The target is a ubiquitin-like domain-containing protein from the archaeon Haladaptatus, possibly represented here by a single domain. Its site spans a strand, two helical stretches and nearby loops, mixing acidic side chains with small hydrophobic patches.

Target sequence: MQIQIRAYGTPRLALEKKRLIVTVDDGATIGDVLSNLADNHGIDANELVVMKDGIHVRQLDREARQLMDGDQLVLADTIDE

The binder is an antibody Fv, which starts as: VH: EVQLVESGGGLVQPGGSLRLSCAASGFTFSIYAMHWVRQAPGKGLEWVASISLIEDTTYYADSVKGRFTISADTSKNTAYLQMNSLRAEDTAVYYCARLKKLAFKYWGQGTLVTVSS VL: DIQMTQSPSSLSASVGDRVTITCRASQRLSKYSKLAWYQQKPGKAPKLLIYSDDKLQSGVPSRFSGSRSGTDFTLTISSLQPEDFATYYCQQSKSSSPITFGQGTKVEIK

Folding the sequences together gives this model.
Amino acid sequence: MQIQIRAYGTPRLALEKKRLIVTVDDGATIGDVLSNLADNHGIDANELVVMKDGIHVRQLDREARQLMDGDQLVLADTIDE
Amino acid sequence: EVQLVESGGGLVQPGGSLRLSCAASGFTFSIYAMHWVRQAPGKGLEWVASISLIEDTTYYADSVKGRFTISADTSKNTAYLQMNSLRAEDTAVYYCARLKKLAFKYWGQGTLVTVSS
Amino acid sequence: DIQMTQSPSSLSASVGDRVTITCRASQRLSKYSKLAWYQQKPGKAPKLLIYSDDKLQSGVPSRFSGSRSGTDFTLTISSLQPEDFATYYCQQSKSSSPITFGQGTKVEIK
């Protein structure tokens, strides 16, 4: 299945592109994709806002949240208070 | 436990070909990129090639571009390095390795390739 | 392309000495470039010591430390032990870039 990743701010600069298409096996989770980004691109999603289809995904939910074909993940910086 | 085991090294003449294998276990093979790093006798480490199946991309060092091909087979959890048009300077121990946070945390034991007349 | 120049190429030291190894980038690195340090003993694969410039890998003794200042990166061994006689490599990487190693520094018994 194919997943679209859109990156803004710091993750965009680290990735050196604003969009990445990844191909994963059925049953892959958001955590699987984020682990690849950490290891191969140095993106630490623990410091980021992660959204799936416009809805914020809490850090505790990422390891269990399964992806479906055509899902869109958005990675952006947190807004400091 | 992450394990990486290289195989396929040996003696080959200049201009010859050889295929190295890296059998992987202990992680989801299709998610993480695999890398080859070599070390000539008495010399330093040199990155050679990388493959990411999830991103459908390959990368090569300039010294091997056009001669070496990295590939992978997810059904066998194995990465490969096809080495063609081998030269004496390709003589090295070849390691497969996996990054964690942009650093090579996981290494195989290495396989020796000797290119000599 | 970024080259990593490591110095010294070799050094002799005694047990208990403070050892400093420097790795210099050929140009200023972005903050998204990360440096790692490895220890290698003869006949063995490299062992990760330091990742992300200054973070100690699990299981590595606290006498090892890394630092970054501009284009200079430093590995320090605060009190050299007998098991620390080895060759040390720095490594730089970032997303979508070639991975680059320094030439190595051999630490020998004085």
């Amino acid at each position: 299945m194919q997943i679209q990743i859109r990156a803004y701010g710091t993750p965009r600069l680290a990735l050196e592109k604003k969009r990445l298409i990844v191909t994963v096996d059925d049953g892959a989770t958001i955590g699987d994709v984020l682990s690849n980004l950490a290891d191969n691109h140095g993106i630490d999603a623990n410091e980021l806002v992660v959204m799936k289809d416009g809805i914020h995904v809490r850090q505790l939910d990422r390891e269990a949240r399964q992806l479906m074909d055509g899902d869109q993940l958005v990675l952006a910086d947190t807004i400091d208070e | 436990e992450v394990q990486l085991v290289e195989s396929g090294g040996g003696l080959v003449q200049p201009g010859g070909s050889l295929r190295l294998s890296c059998a992987a276990s202990g992680f989801t093979f299709s998610i993480y990129a695999m890398h080859w790093v070599r070390q000539a006798p008495g010399k330093g480490l040199e990155w050679v090639a990388s493959i990411s199946l999830i991103e459908d991309t390959t990368y090569y060092a300039d010294s091997v571009k056009g001669r070496f091909t990295i590939s992978a087979d997810t059904s066998k959890n194995t990465a490969y390095l096809q080495m063609n048009s081998l030269r004496a300077e390709d003589t090295a121990v070849y390691y497969c390795a996996r990054l964690k946070k942009l650093a090579f945390k996981y290494w195989g034991q290495g396989t020796l390739v000797t290119v000599s007349s | 392309d970024i080259q990593m120049t490591q110095s010294p190429s070799s050094l002799s030291a005694s047990v208990g000495d403070r050892v400093t190894i420097t790795c210099r980038a050929s140009q200023r690195l972005s903050k998204y470039s990360k440096l790692a340090w490895y220890q290698q003993k003869p006949g063995k694969a490299p062992k990760l010591l330091i990742y992300s410039d200054d973070k100690l890998q699990s299981g590595v003794p606290s006498r090892f430390s890394g630092s970054r200042s501009g284009t200079d990166f430093t590995l320090t061994i605060s009190s050299l032990q007998p098991e620390d006689f080895a060759t040390y490599y720095c490594q730089q990487s970032k997303s979508s870039s070639p991975i680059t190693f320094g030439q190595g520094t051999k630490v020998e018994i004085k």

Binder residues carry HC or LC for the heavy or light chain, unprefixed residues belong to the target, and numbering runs sequentially along each chain. All structures and outcomes are computed, and none has been checked by experiment.

Initially, HC R98 forms a salt bridge with D39, which also hydrogen-bonds to the backbones of HC K101 and HC L102. The first two heavy-chain loops reach the strand around T23, and both chains meet H41. Each design is made from, and compared with, the best so far, called the incumbent.

The first design combines LC Y32E and LC S95G. The tyrosine rests against T10, L13 and A14, while the serine touches and hydrogen-bonds to H41. The calculation strongly disfavors the pair, and no reliable bound pose emerges. Placing a charge on a largely nonpolar patch and removing a hydrogen-bonding hydroxyl could each contribute.

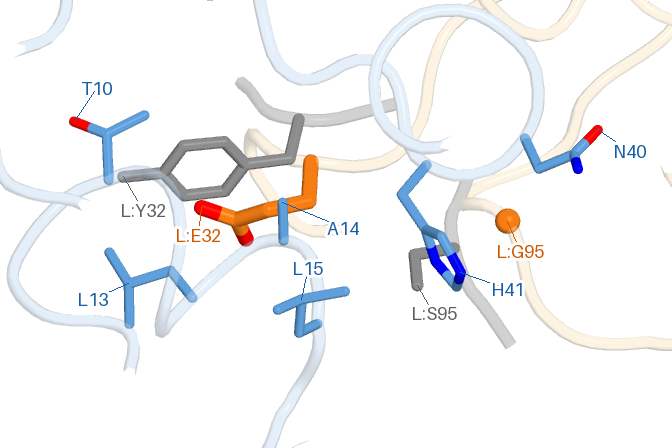
LC Y32E and LC S95G near T10, L13, A14 and H41, with old side chains gray, new ones orange and target residues blue. Each close-up shows one of several predicted models, with close polar atoms joined by dashes; some don't hold up in repeat predictions, and the text doesn't count them.

Next come HC S30Y and HC I31L, replacing a serine hydrogen-bonded to D25 and an isoleucine lying against V24 and D32. This design outperforms the start in silico and becomes the incumbent. HC Y30 covers V24 and D25 and bonds to the D25 backbone. HC L31 keeps D32 and bonds through its backbone to N36. Elsewhere, HC Y32 gains a hydrogen bond to S35, while HC E55 loses its packing against H41. The extra hydrogen bonding plausibly helps, though neither mutation can be credited alone.

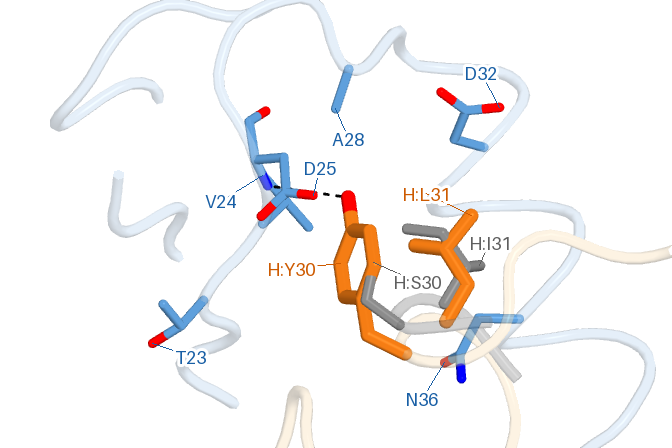
HC S30Y and HC I31L beside V24, D25, D32 and N36.

HC K100Y and LC S96N alter a lysine packed against D39 and a serine that only grazes L15 and E16. By the model, the result is more likely to bind, and both mutations are kept. LC N96 now hydrogen-bonds to the L15 backbone, whereas HC Y100 hardly meets D39, and some packing on N36, T10 and E16 disappears. The longer reach of the amide is the most visible gain, but the tyrosine may also contribute.

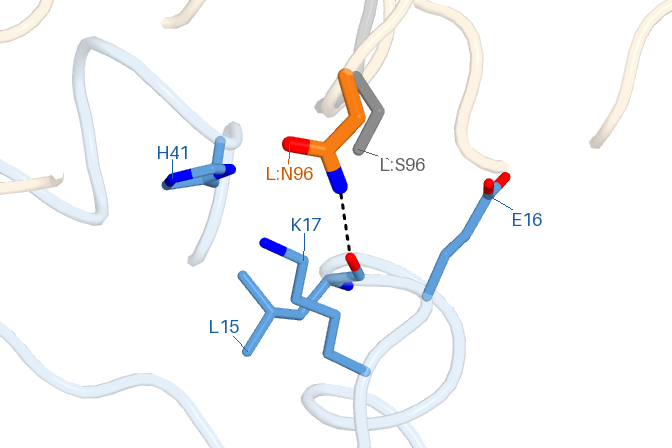
LC S96N with L15, E16, K17 and H41.

The following design pairs HC Y30V with LC Y32F. The heavy-chain tyrosine holds V24 and D25, and the light-chain one touches L13 and A14. It underperforms in silico and is set aside. HC V30 scarcely reaches D25, while LC F32 retains its patch and adds T10. HC Y32 loses packing on S35 and D39, and LC S95 loses its bond to A14. Valine may simply be too short to replace the ring and its hydroxyl.

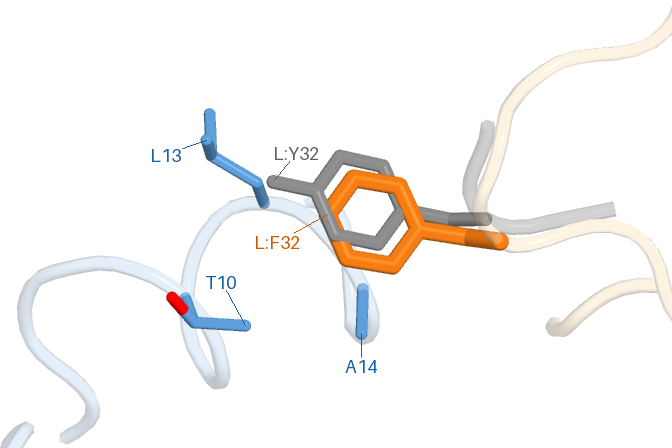
LC Y32F against T10, L13 and A14.

HC L102I changes a leucine that bonds backbone to backbone with D39 and lies against H41 and G42. With it comes LC N96D, at the asparagine bonded to the L15 backbone. The model finds this design much less likely to bind and cannot place it with confidence. Isoleucine branches close to the backbone and might crowd it, while aspartate lacks the amide's hydrogen-bond donor and brings negative charge near E16.

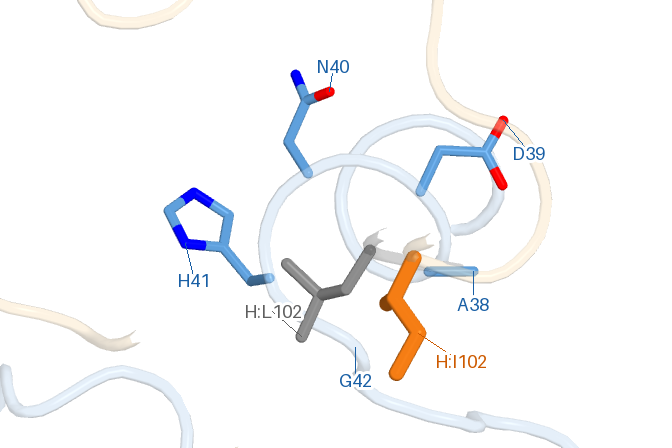
HC L102I laid onto the incumbent's pose, near D39, H41 and G42.

HC I54S and HC L102T put small polar residues at two aliphatic positions. The isoleucine contacts V22 and N36 and pairs its backbone with T23, and the leucine sits by D39, H41 and G42. The design underperforms badly in silico. With no dependable pose to inspect, lost hydrophobic packing is a reasonable guess.

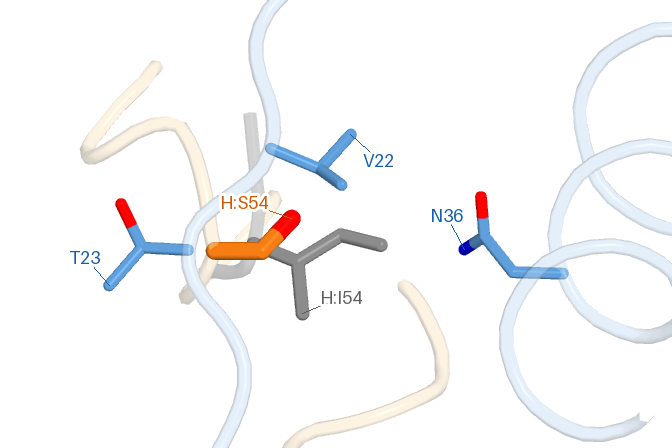
HC I54S laid onto the incumbent's pose, near V22, T23 and N36.

The same two residues, one against V22 and the other against H41 and G42, now receive HC I54L and HC L102W. The calculation heavily disfavors this combination, again without a trustworthy pose. Both replacements are hydrophobic, which suggests that size or shape also matters at one position at least.

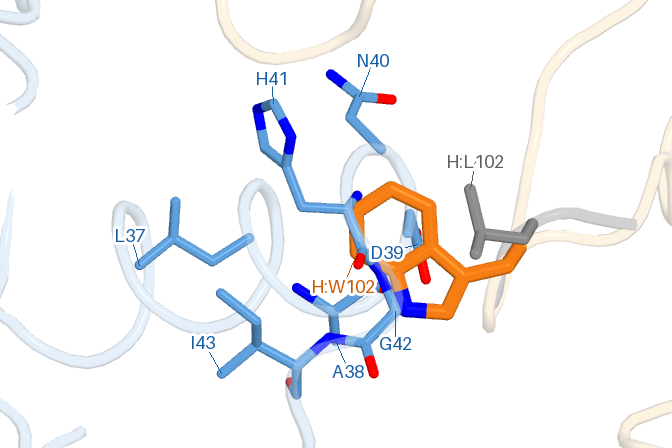
HC L102W laid onto the incumbent's pose, beside L37 through I43.

LC Y32F and LC S95F change the tyrosine on L13 and A14 and a serine that nestles against L15 and H41, hydrogen-bonding to H41 and the A14 backbone. Binding is far less likely, by the model. LC F32 again adds T10, but LC F95 keeps only packing on H41, and neighboring LC N96 loses its bond to L15. A bulky ring with no hydroxyl probably disrupts this small polar network.

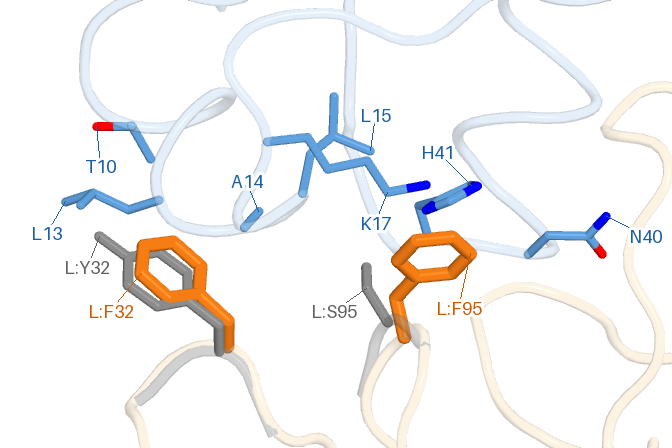
LC S95F and LC Y32F among T10, L13, A14, L15 and H41.

HC Y30S and HC Y100K restore two starting residues, removing the tyrosine on V24 and D25 and the one that skims D39. In silico, the design underperforms by a wide margin. HC S30 hydrogen-bonds to D25 without the ring's packing, and HC K100 makes only marginal contact with D39. The lost packing may account for part of the drop, but the contacts reveal no role for HC Y100.

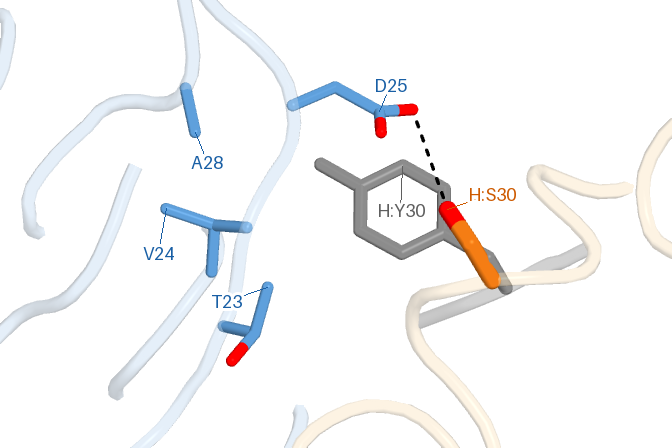
HC Y30S near T23, V24, D25 and A28.

HC Y32P replaces a tyrosine that hydrogen-bonds to S35 and leans on S35 and D39, and HC Y100L replaces the one at the edge of D39. The pair is strongly disfavored by the calculation. HC L100 packs against D39, but HC P32 merely brushes N36, and HC Y30 loses its hold on V24 and D25. Proline's constrained backbone may reshape the loop, at a cost that new HC E55 contacts do not repay.

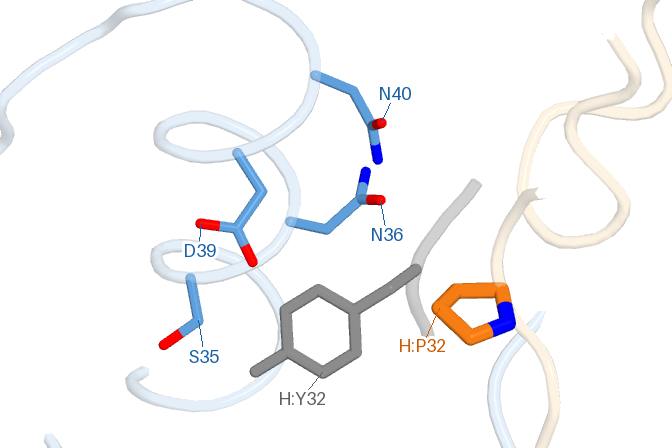
HC Y32P facing S35, N36, D39 and N40.

Another design joins HC I54Y, at the isoleucine on V22, T23 and N36, to LC Y32F, at the tyrosine on L13 and A14. It is much less likely to bind, by the model. HC Y54 keeps the T23 backbone bond but leaves V22 and hydrogen-bonds to N40 and H41. HC E55 trades its H41 bond for a salt bridge with K17, while LC F32 adds T10 as before. The new polar contacts apparently fail to make up for the arrangement they displace.

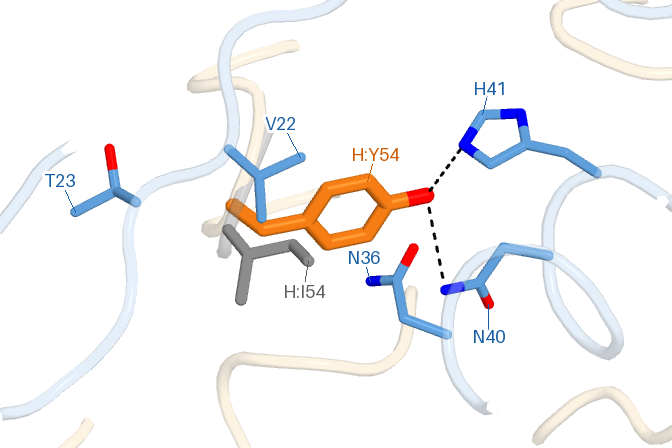
HC I54Y with V22, T23, N36, N40 and H41.

HC R98K and HC K101R exchange basic residues around D39, which forms a salt bridge with the arginine and a hydrogen bond with the lysine's backbone. The calculation favors this design, making it the incumbent. HC K98 preserves the salt bridge, and HC R101 keeps the backbone bond while reaching A38. HC Y32 regains N36, and LC Y32 regains T10. Since net charge is unchanged, a better fit is the likely benefit.

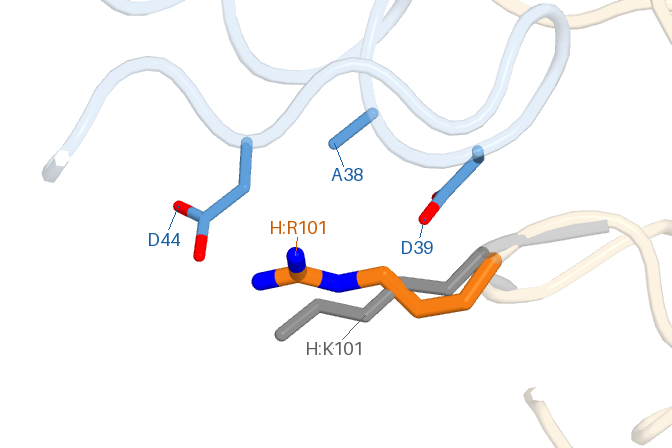
HC K101R beside A38, D39 and D44.

On this background, HC Y30S and HC L31I return the first heavy-chain loop to its original sequence, replacing the tyrosine on V24 and D25 and the leucine at D32 and N36. The design underperforms the incumbent in silico. HC S30 bonds to D25 and HC I31 contacts V24 and D32, but the bonds to N36 and the D25 backbone are gone, as is HC Y32's packing on D39. This supports the value of the tyrosine and leucine as a pair.

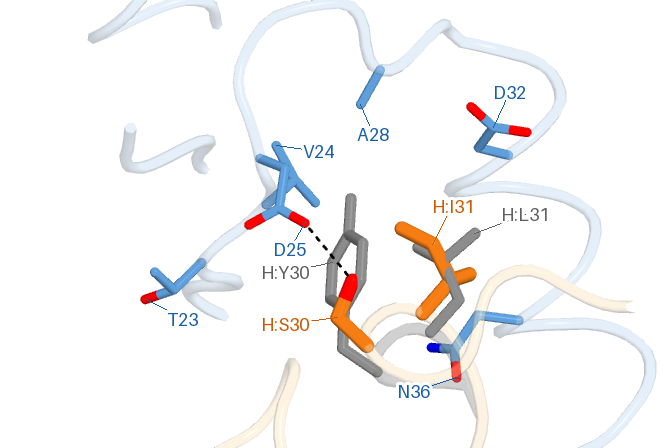
HC Y30S and HC L31I near V24, D25, D32 and N36.

HC I54E and HC Y100G replace the isoleucine against V22 and N36 and the tyrosine lightly touching D39. The model rates binding as far less likely and finds no convincing pose. Glutamate is presumably a poor partner for V22 on an already acidic target, and glycine could loosen the third heavy-chain loop.

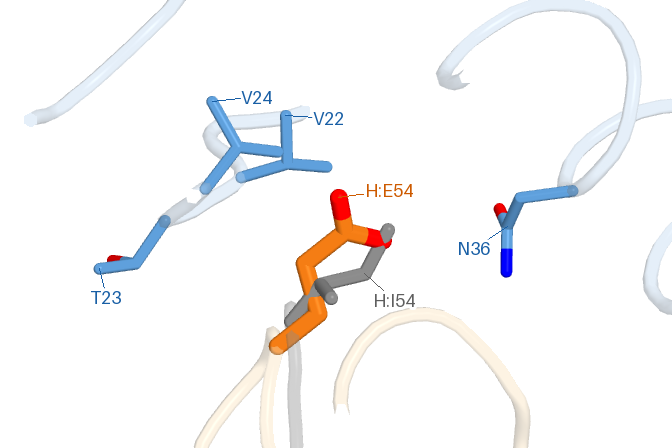
HC I54E laid onto the incumbent's pose, near V22, T23, V24 and N36.

HC L31Y and HC L102I alter two leucines, the first engaging D32 and N36, the second D39, H41 and G42. The calculation disfavors them by a large margin. HC I102 retains the old contacts and adds N40. HC Y31 leaves D32 for V24 and the D25 backbone, while HC Y30 shifts to T23. The adjacent tyrosines may compete for one patch, although the isoleucine, also present in an earlier disfavored design, could carry a cost that its contacts do not show.

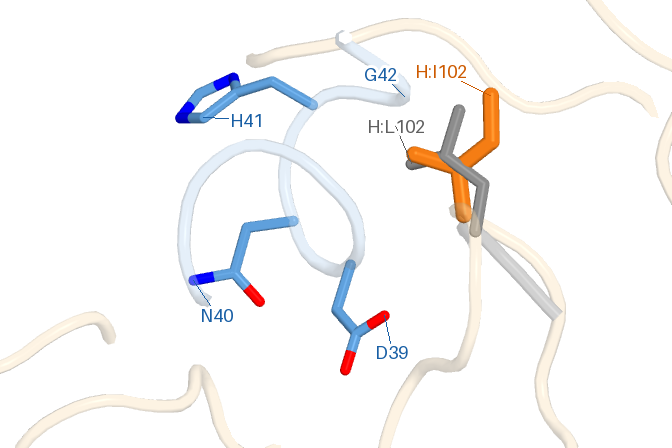
HC L102I against D39, N40, H41 and G42.

HC Y32N removes the ring spanning S35, N36 and D39, and LC S95R replaces the serine tucked among A14, L15 and H41. This design is less likely to bind, by the model. HC N32 makes little contact, and the HC K98 salt bridge is lost. LC R95 hydrogen-bonds to H41 and the L15 backbone, but sits near positively charged K17, and LC N96 loses its own L15 bond. Both charge repulsion and poorer support around D39 are plausible causes.

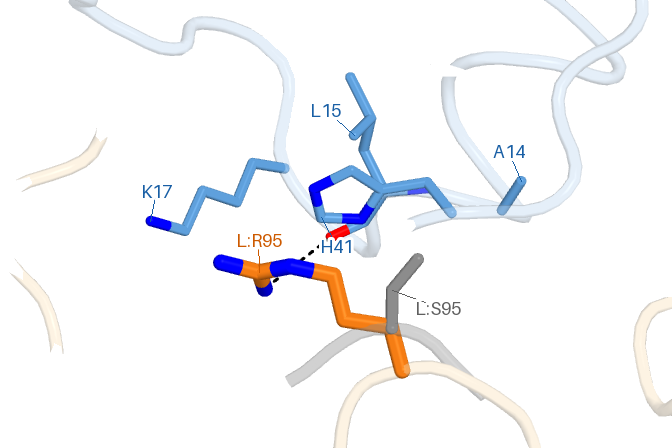
LC S95R among A14, L15, K17 and H41.

HC I54V and LC Y32T shorten the isoleucine on V22 and N36 and the tyrosine on T10, L13 and A14. The design performs about as well as the incumbent in silico and is not carried forward. HC V54 keeps V22 and the T23 backbone bond, and LC T32 keeps L13 and A14. Their lost contacts with N36 and T10 therefore seem dispensable.

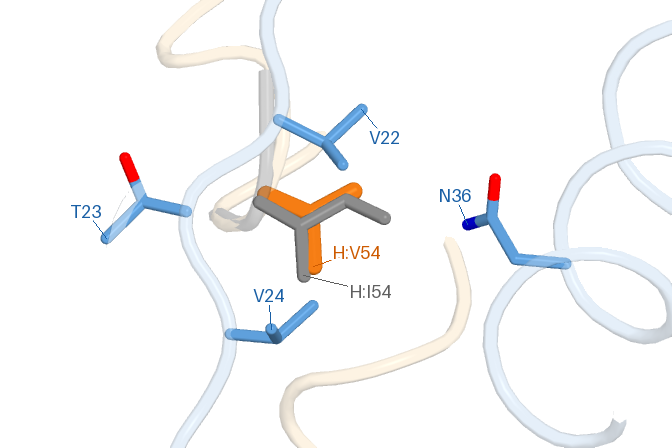
HC I54V beside V22, T23, V24 and N36.

HC L31S changes the leucine at D32 and N36, and HC L99I changes one that only skirts D39 and N40. The result greatly underperforms in silico. HC S31 leaves D32 for T23 and adds a backbone bond to N40, while HC I99 packs against D39 and N40. Other polar contacts appear, but HC Y30 loses V24 and D25, suggesting that the binder shifts into a less suitable position.

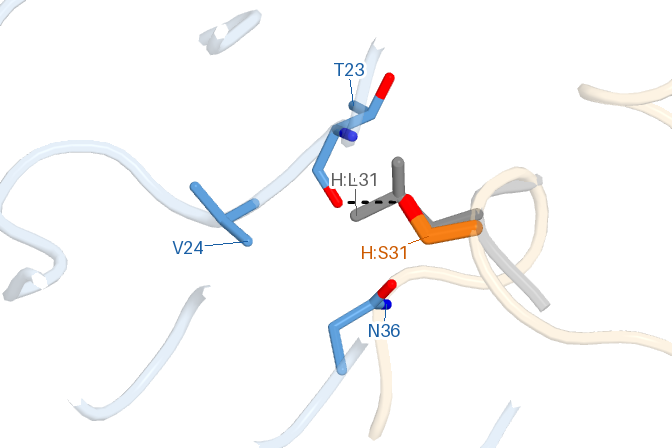
HC L31S near T23, V24 and N36, with the incumbent laid onto the new pose.

The best design overall carries HC S30Y, HC I31L, HC R98K, HC K100Y, HC K101R and LC S96N. Its interface is confidently predicted, and by the model it is far more likely to bind than the start.

Final sequence: VH: EVQLVESGGGLVQPGGSLRLSCAASGFTFYLYAMHWVRQAPGKGLEWVASISLIEDTTYYADSVKGRFTISADTSKNTAYLQMNSLRAEDTAVYYCAKLYRLAFKYWGQGTLVTVSS VL: DIQMTQSPSSLSASVGDRVTITCRASQRLSKYSKLAWYQQKPGKAPKLLIYSDDKLQSGVPSRFSGSRSGTDFTLTISSLQPEDFATYYCQQSKSNSPITFGQGTKVEIK

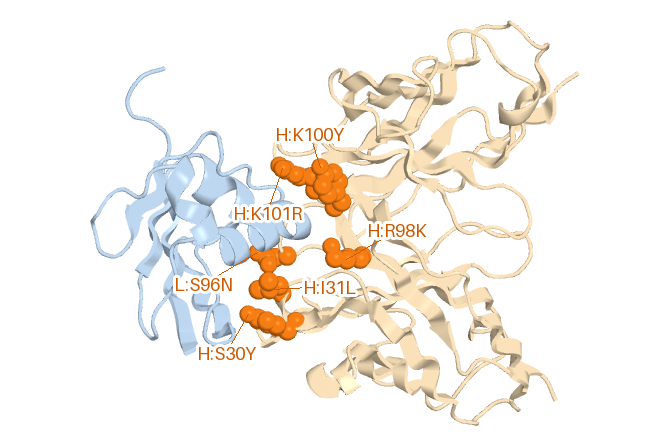
The whole final complex, with the target pale blue, the binder pale orange and side chains that differ from the start as orange spheres.

The predictions favor a binder that surrounds D39 and H41 while holding the neighboring strand. Around D39, they prefer a basic residue at HC 98 for the salt bridge, best as lysine together with arginine at HC 101, along with tyrosine at HC 32 and leucine at HC 102. Toward the strand, they favor tyrosine at HC 30 on V24 and D25, leucine beside it at HC 31, and isoleucine or valine at HC 54 against V22, with its backbone paired to T23. Every design that removes HC Y100 fares much worse, although its contacts do not explain why.

On the light chain, the calculation prefers a small hydrogen-bonding serine at LC 95 and an asparagine at LC 96 that reaches the L15 backbone. LC 32 appears to accept either tyrosine or threonine against L13 and A14.

Because the mutations come in pairs, these single-position preferences remain inferences. With that caution, the predictions argue against acidic residues on the nonpolar patches, bulky residues at LC 95, proline at HC 32, replacement of HC L102, and any new contact gained by pulling HC Y30 away from V24 and D25.